The target was sex-regulated protein janus-B from the nematode order Rhabditida. The site considered here spanned several strands, their neighbouring loops and part of a helix, and the binder was a 118-residue nanobody.

Target sequence: MSLRNVPDVDIDPEGVFKYIMIKVTAKQTSEEKMIVRGYKHCKWHKNIFKQTEKEIGASFSLKCVGGGRIMHEPQKKSLFVYGYSQRYGPAKHEQTVNLLQKKYPEYKITYSYEGY

Starting nanobody: EVKLVESGGGLVQPGGSLRLSCAASGFISSIDGTGWYRQTPGKQRDLVADIFRFDYKEYGDSVKGRFTISRDNTKNTVYLQMNSLKPEDTAVYYCAADLIYADDQEYWGQGTQVTVSS

Here is the predicted structure of the unmutated complex.
């Protein structure tokens, strides 16, 4: 699998769930990009990381660079990015919003560092 | 640390109603979501309803339209109004808190028995 075929964003279609930002590096080329992953079935931020490692495979090196939560309300075409991971620290939510906006161009996407 | 205390369980006839309460204490400002789960013997805990600090609510399919989750922030209490109760709703009901920060710490109440029987 090439790096360009790794989805930039994979998040649940609705709900409040934990998310992480991951730096993915192709081992053969050293090419890298940032990806967003978030799933309600992952109770902990580390579960998201472990699942992503299994899915992407050994051709890549992964580093979690922070986490938080996403509230995804598709009926309102709204995404809200907030919180942080105690294990990984806060993600740079501005970067997360930029990636989400590319996948959801019609959405209102906002963020907060204040834990509300 | 968050502590959760459930109350309001009991025995009720089919078609009846109960209101469960979950009172939270401790580091309650870190709670993002509070939910109700239920468990029958030999099965995993199933989501009944949850409510998050931004008023996002979610219900299990079998309880939609019959159960309503709500919150009283002045009492730090989350309620589950259970109407039109059926024998299939018989279970131990647990309150759980989901903290905005915690990655490997779960907070659960001790559970309250709800029995729906004629």
């Amino acid at each position: 699998m090439s790096l360009r075929n790794v989805p930039d964003v994979d998040i649940d279609p609705e709900g409040v769930f934990k998310y992480i930002m991951i730096k993915v590096t192709a081992k053969q080329t050293s090419e890298e990009k940032m990806i967003v992953r978030g799933y309600k079935h992952c109770k902990w931020h580390k579960n998201i990381f472990k699942q992503t490692e299994k899915e992407i495979g050994a051709s890549f090196s992964l580093k979690c660079v922070g986490g938080g939560r996403i509230m995804h309300e598709p009926q309102k075409k709204s995404l809200f990015v907030y919180g942080y991971s105690q294990r990984y620290g806060p993600a740079k939510h501005e970067q997360t919003v930029n990636l989400l906006q590319k996948k959801y161009p019609e959405y209102k996407i906002t963020y907060s560092y204040e834990g509300y | 640390e968050v502590k959760l205390v459930e109350s309001g369980g009991g025995l009720v006839q089919p078609g009846g109603s109960l209101r469960l309460s979950c009172a939270a204490s401790g580091f309650i400002s870190s709670i993002d979501g509070t939910g109700w789960y239920r468990q029958t013997p030999g099965k995993q805990r199933d989501l009944v309803a949850d409510i998050f600090r931004f008023d996002y609510k979610e219900y299990g399919d079998s309880v939609k339209g019959r159960f309503t989750i709500s919150r009283d922030n002045t009492k730090n209490t989350v309620y589950l109004q259970m109407n039109s109760l059926k024998p299939e709703d018989t279970a131990v009901y647990y309150c759980a808190a989901d903290l905005i920060y915690a990655d490997d710490q779960e907070y659960w109440g001790q559970g309250t028995q709800v029995t729906v029987s004629s």

Residues are numbered sequentially along each chain, without an antibody numbering scheme. All structures and outcomes came from computed predictions, and none was measured. Each variant was made from, and compared with, the best design up to that point, called the working design.

The predicted effect of Y56S, in CDR2, was a reduction in binding relative to the starting design. The substitution replaced an aromatic ring with a small polar side chain. Neither nanobody could be placed reliably on the target, so the loss could not be traced to a particular contact.

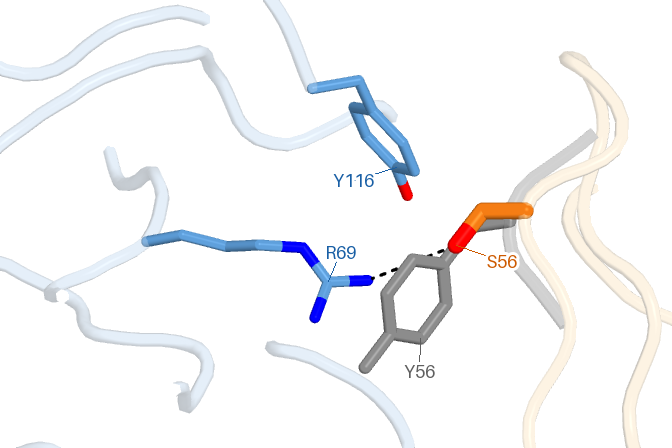
The Y56S site, with the earlier binder laid onto the variant's pose, shows the old side chain in gray, the new one in orange, and target Arg69 and Tyr116 in blue. The close-ups each come from a single predicted structure, whose polar contacts are dashed; a bond that most other predictions lack is treated as absent in the text.

Modelled binding by the CDR3 variant D103W trailed that of the working design. A small acidic side chain had given way to a bulky indole, but the binding geometry was uncertain both before and after, leaving the cause open.

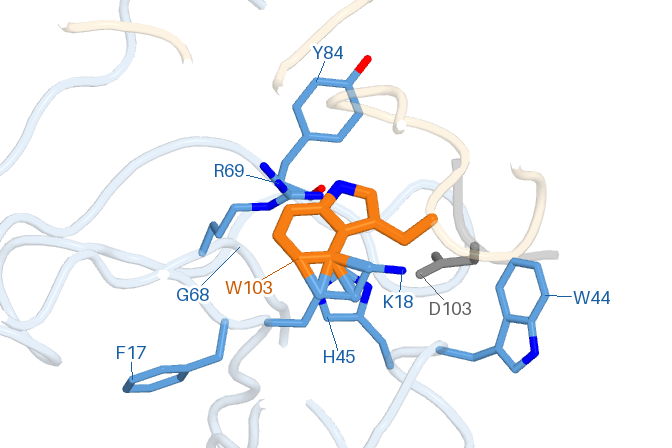
D103W is shown among target residues including Lys18, Trp44, His45, Arg69 and Tyr84.

The Y101G substitution, also in CDR3, was predicted to be highly beneficial. The previously uncertain complex took on a defined arrangement, in which the backbone of Gly101 formed a hydrogen bond with the backbone of target Gln86. Glycine has no side chain and permits unusual backbone angles, so it probably let the loop approach the target in a way that tyrosine prevented. This variant became the working design.

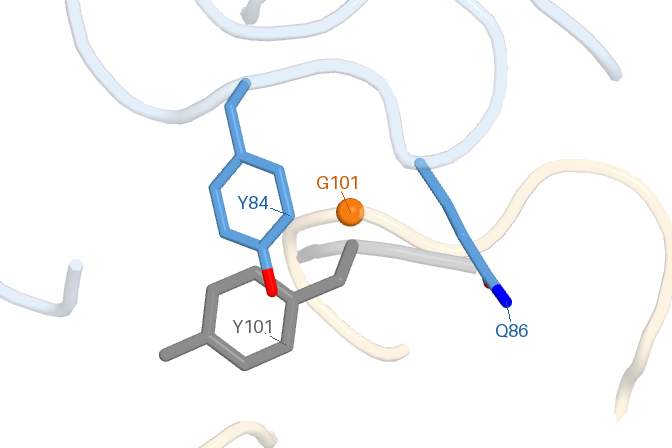
Y101G is shown beside target Tyr84 and Gln86.

With D98E in CDR3, predicted engagement of the target waned sharply. Asp98 had formed a salt bridge with target Arg69, whereas the glutamate variant could no longer be positioned with confidence. Because the charge was conserved, the extra methylene group was the likely difficulty.

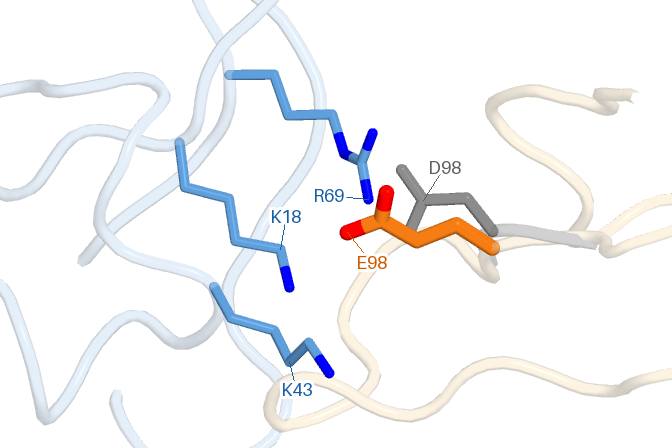
The D98E variant is laid onto the earlier design's pose, near target Lys18, Lys43 and Arg69.

The effect of D98R on computed binding, judged against the working design, was a reduction. The salt bridge was replaced by a positive charge close to target Arg69, presumably a repulsive pairing. Neighbouring contacts also rearranged. Binder Leu99 lost its backbone hydrogen bond to Arg69, and binder Ala102 switched its own from target Lys18 to Arg69. Binder Asp103 stopped packing against target His45 and instead lay against Lys18, forming a backbone hydrogen bond to it.

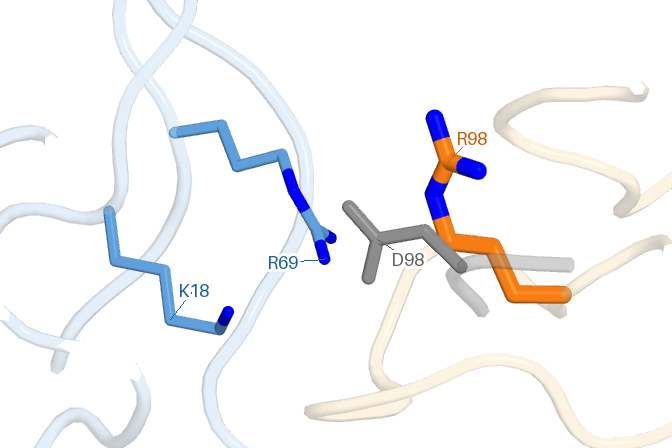
D98R is shown with target Lys18 and Arg69.

Predicted binding by the D98N variant fell far behind that of the working design. Asparagine resembles aspartate in size but cannot form the salt bridge to target Arg69, and no dependable arrangement of the complex emerged. Together, the substitutions at this position suggested a need for both negative charge and short reach, although the contacts did not explain why arginine cost the least. Asp98 was retained.

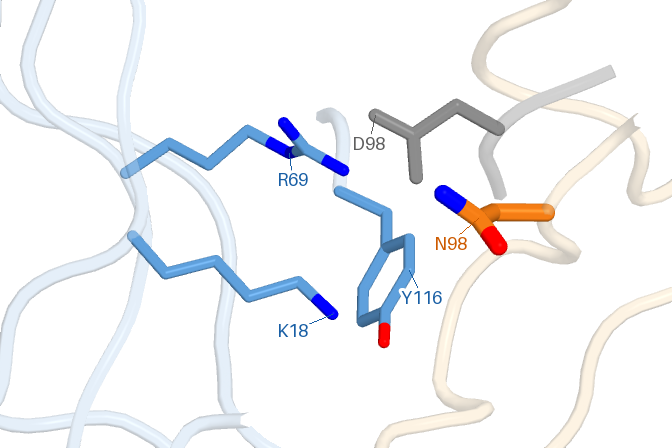
D98N is shown with target Lys18, Arg69 and Tyr116.

The D55G substitution in CDR2 was computed to be beneficial. Neither aspartate nor glycine made a persistent contact with the target, so the interface offered no direct explanation. Greater backbone freedom or the removal of a charge may have helped indirectly. Gly55 joined Gly101 in the working design.

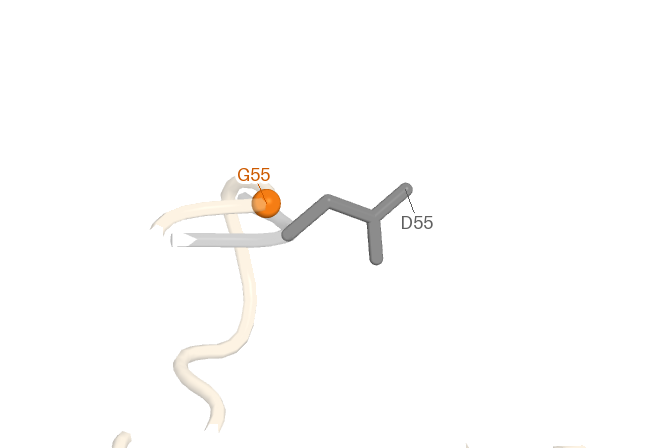
D55G is shown with no target residue close enough to be drawn.

With G33R in CDR1, modelled engagement of the target intensified. Gly33 had made no lasting contact, and Arg33 only grazed target Arg69. Elsewhere, binder Asp98 gained a salt bridge to target Lys18 and binder Asp103 settled against target Ser85, while binder Ala102 lost its backbone hydrogen bond to Lys18. The benefit may therefore have come from an adjustment of CDR3. The substitution was carried forward.

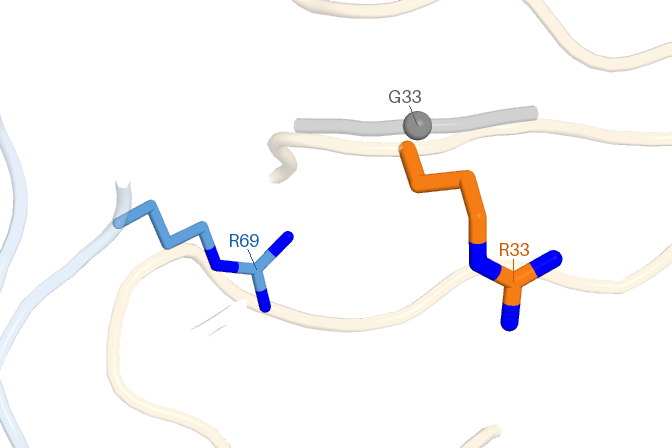
G33R is shown beside target Arg69.

The predicted effect of G101I in CDR3 was a large reduction in binding. Isoleucine rested against target Tyr84, but the backbone hydrogen bond to target Gln86 disappeared. The adjacent binder residue, Ile100, lost both its own contact with Tyr84 and its backbone hydrogen bond to target Arg69, and binder Asp98 lost its bridge to target Lys18. As with the original tyrosine, a bulky side chain here appeared to keep the loop from seating closely.

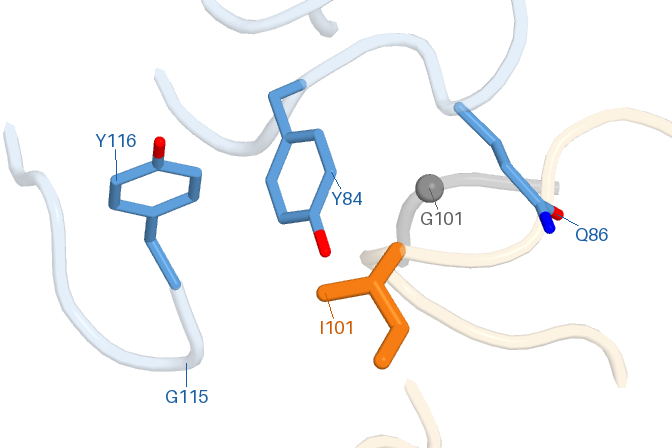
G101I is shown with target Tyr84, Gln86, Gly115 and Tyr116.

Computed binding by the CDR2 variant F52Y resembled that of the working design. Both rings lay against target Val16, and the tyrosine added a hydrogen bond to target Lys40. Such a bond replaces interactions with water, which may be why it brought no net gain. Phe52 was kept.

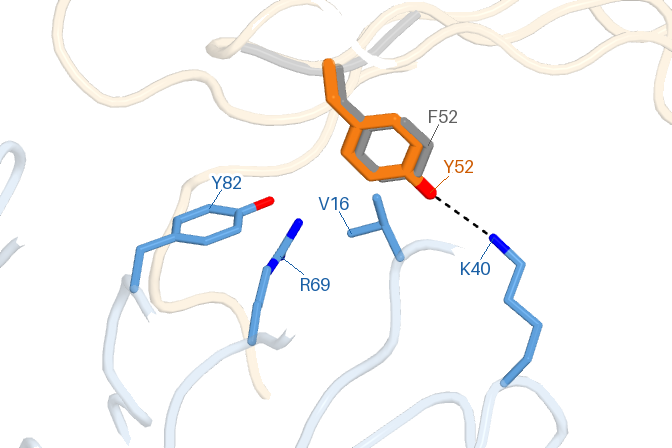
F52Y is shown with target Val16, Lys40, Arg69 and Tyr82.

The E58S substitution in CDR2 was predicted to be inconsequential. Glu58 had formed a salt bridge with target Lys40, whereas serine made no consistent contact. The bridge thus seemed dispensable, but with nothing gained, the working design kept glutamate.

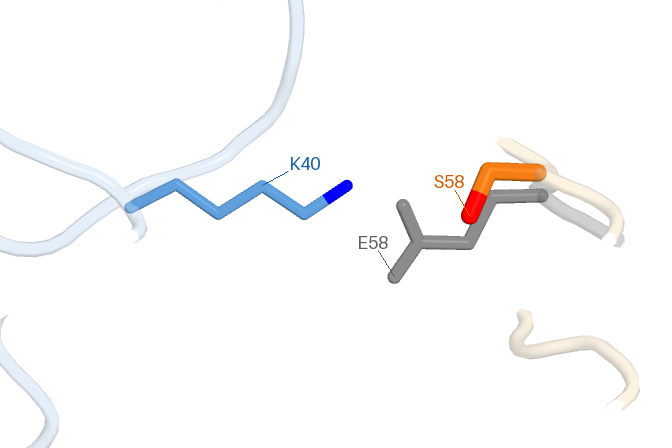
E58S is shown near target Lys40.

With I100L in CDR3, expected engagement of the target persisted essentially unchanged. Leucine preserved the backbone hydrogen bond to target Arg69 and the packing against target Tyr82 and Tyr84, while exchanging a contact with Gly83 for one with Gly115. This aromatic patch apparently accepted either aliphatic shape. Ile100 stayed in place.

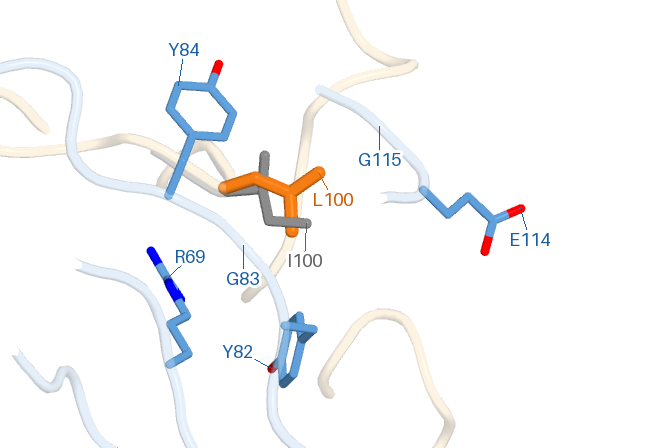
I100L is shown with target Arg69, Tyr82, Gly83, Tyr84, Glu114 and Gly115.

The effect of I100H on modelled binding was a steep reduction. Histidine touched target Tyr84 and Gly115 and formed a hydrogen bond to the Gly115 backbone, but it gave up the contacts with Tyr82 and Gly83 and the backbone bond to Arg69. Binder Asp98 also lost its bridge to target Lys18, and binder Asp103 its packing against target Ser85, although binder Ala102 regained its bond to Lys18. A flat, polar ring seemed a poor match for a patch that accommodated isoleucine and leucine.

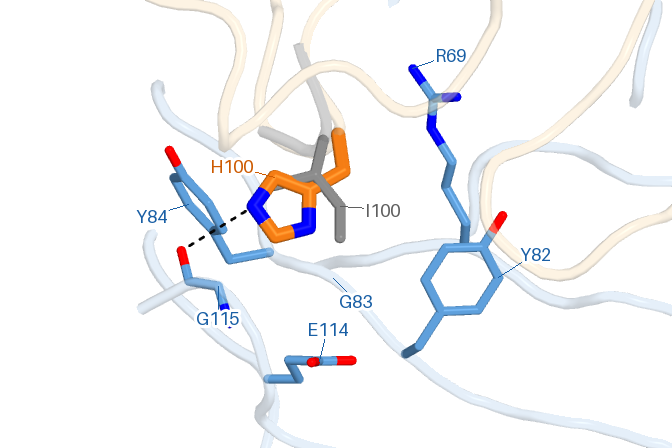
I100H is shown with target Arg69, Tyr82, Gly83, Tyr84, Glu114 and Gly115.

Predicted binding by the CDR3 variant Q105E was similar to that of the working design. Glutamine and glutamate each only brushed target Trp44, and the added charge found no partner. The substitution was not adopted.

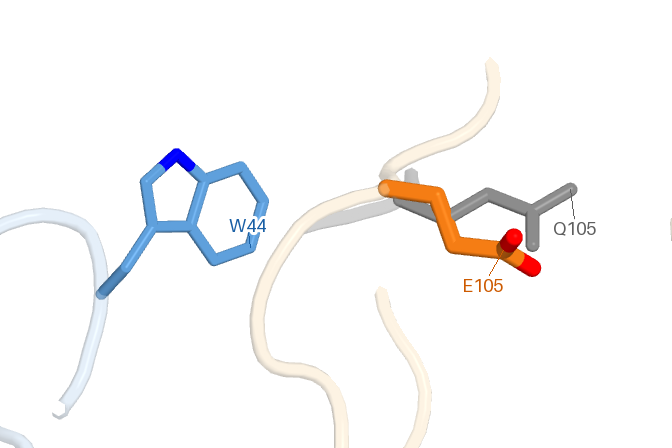
Q105E is shown beside target Trp44.

The E58L substitution in CDR2 was computed to be strongly detrimental. The salt bridge to target Lys40 vanished and leucine found no stable contact, while binder Ala102 gained a backbone hydrogen bond to target Lys18. Serine had lost the same bridge without penalty, so that loss alone could not explain the result. A hydrophobic side chain may have been poorly suited to this position.

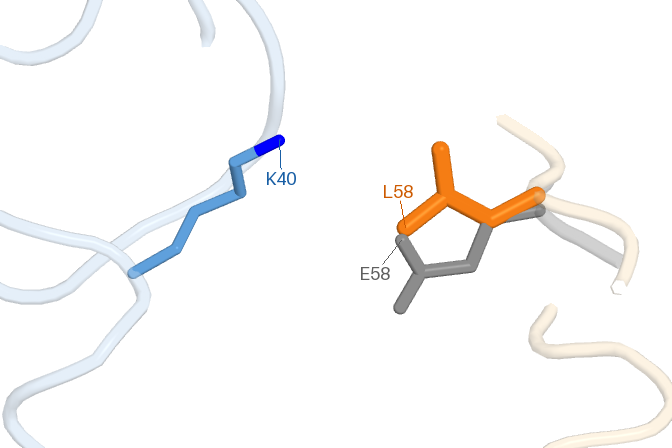
E58L is shown near target Lys40.

With A102S in CDR3, predicted engagement of the target remained about the same. Alanine had made only glancing contacts with target Lys18, Trp44, His45, Arg69 and Gln86. Ser102 formed a backbone hydrogen bond to Lys18, while binder Asp98 lost its salt bridge to that lysine. The two changes may have offset each other, and Ala102 was retained.

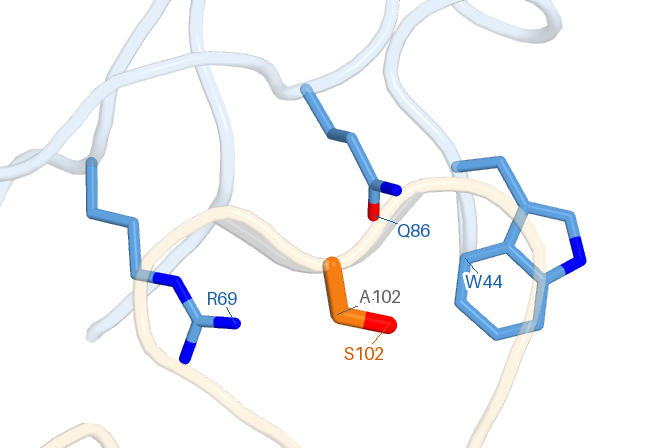
A102S is shown with target Trp44, Arg69 and Gln86.

The best design overall combined Y101G, D55G and G33R. It was predicted to bind far better than the starting nanobody, and its interface was modelled with confidence.

Final nanobody: EVKLVESGGGLVQPGGSLRLSCAASGFISSIDRTGWYRQTPGKQRDLVADIFRFGYKEYGDSVKGRFTISRDNTKNTVYLQMNSLKPEDTAVYYCAADLIGADDQEYWGQGTQVTVSS

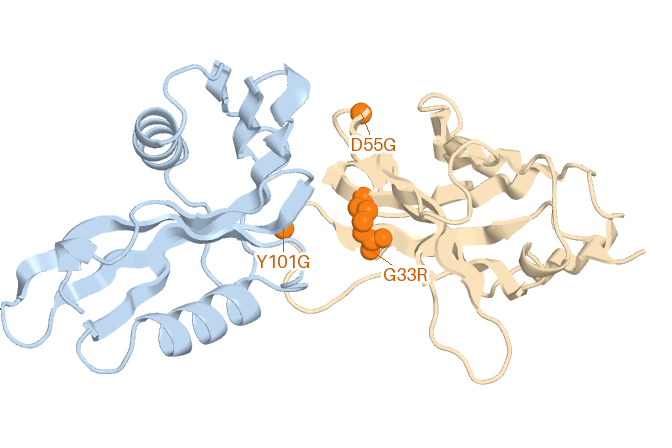
The whole final complex is shown with the target in pale blue, the binder in pale orange, and the side chains that differ from the start as orange spheres.

Taken together, the predictions favored a closely seated CDR3. They called for a short acidic side chain at binder position 98, facing target Arg69 and Lys18, and for isoleucine or leucine at position 100, against target Tyr82 and Tyr84. Glycine was preferred at position 101, where the backbone paired with that of target Gln86. The backbones of binder Leu99 and Ile100 also held Arg69, binder Asp103 formed hydrogen bonds with target His45 and the loop from Ser85 to Arg87, and binder Glu106 paired with target Lys43.

CDR2 supplied an aromatic surface, with Phe52 against target Val16, Phe54 against target Phe80, Tyr82 and Glu114, and Tyr56 against target Gly15, Val16, Met71 and Glu73. Further salt bridges joined binder Asp32 to target Arg69 and binder Arg53 to target Glu114, although no substitution tested them. The predictions also favored Arg33 and Gly55 in the binder despite little or no direct contact, and a polar residue at position 58. They disfavored lengthening, neutralizing or reversing the charge of Asp98, and placing a bulky residue at 101, histidine at 100 or leucine at 58. Serine at 56 and tryptophan at 103 were also disfavored, though only tested while the binding geometry was uncertain.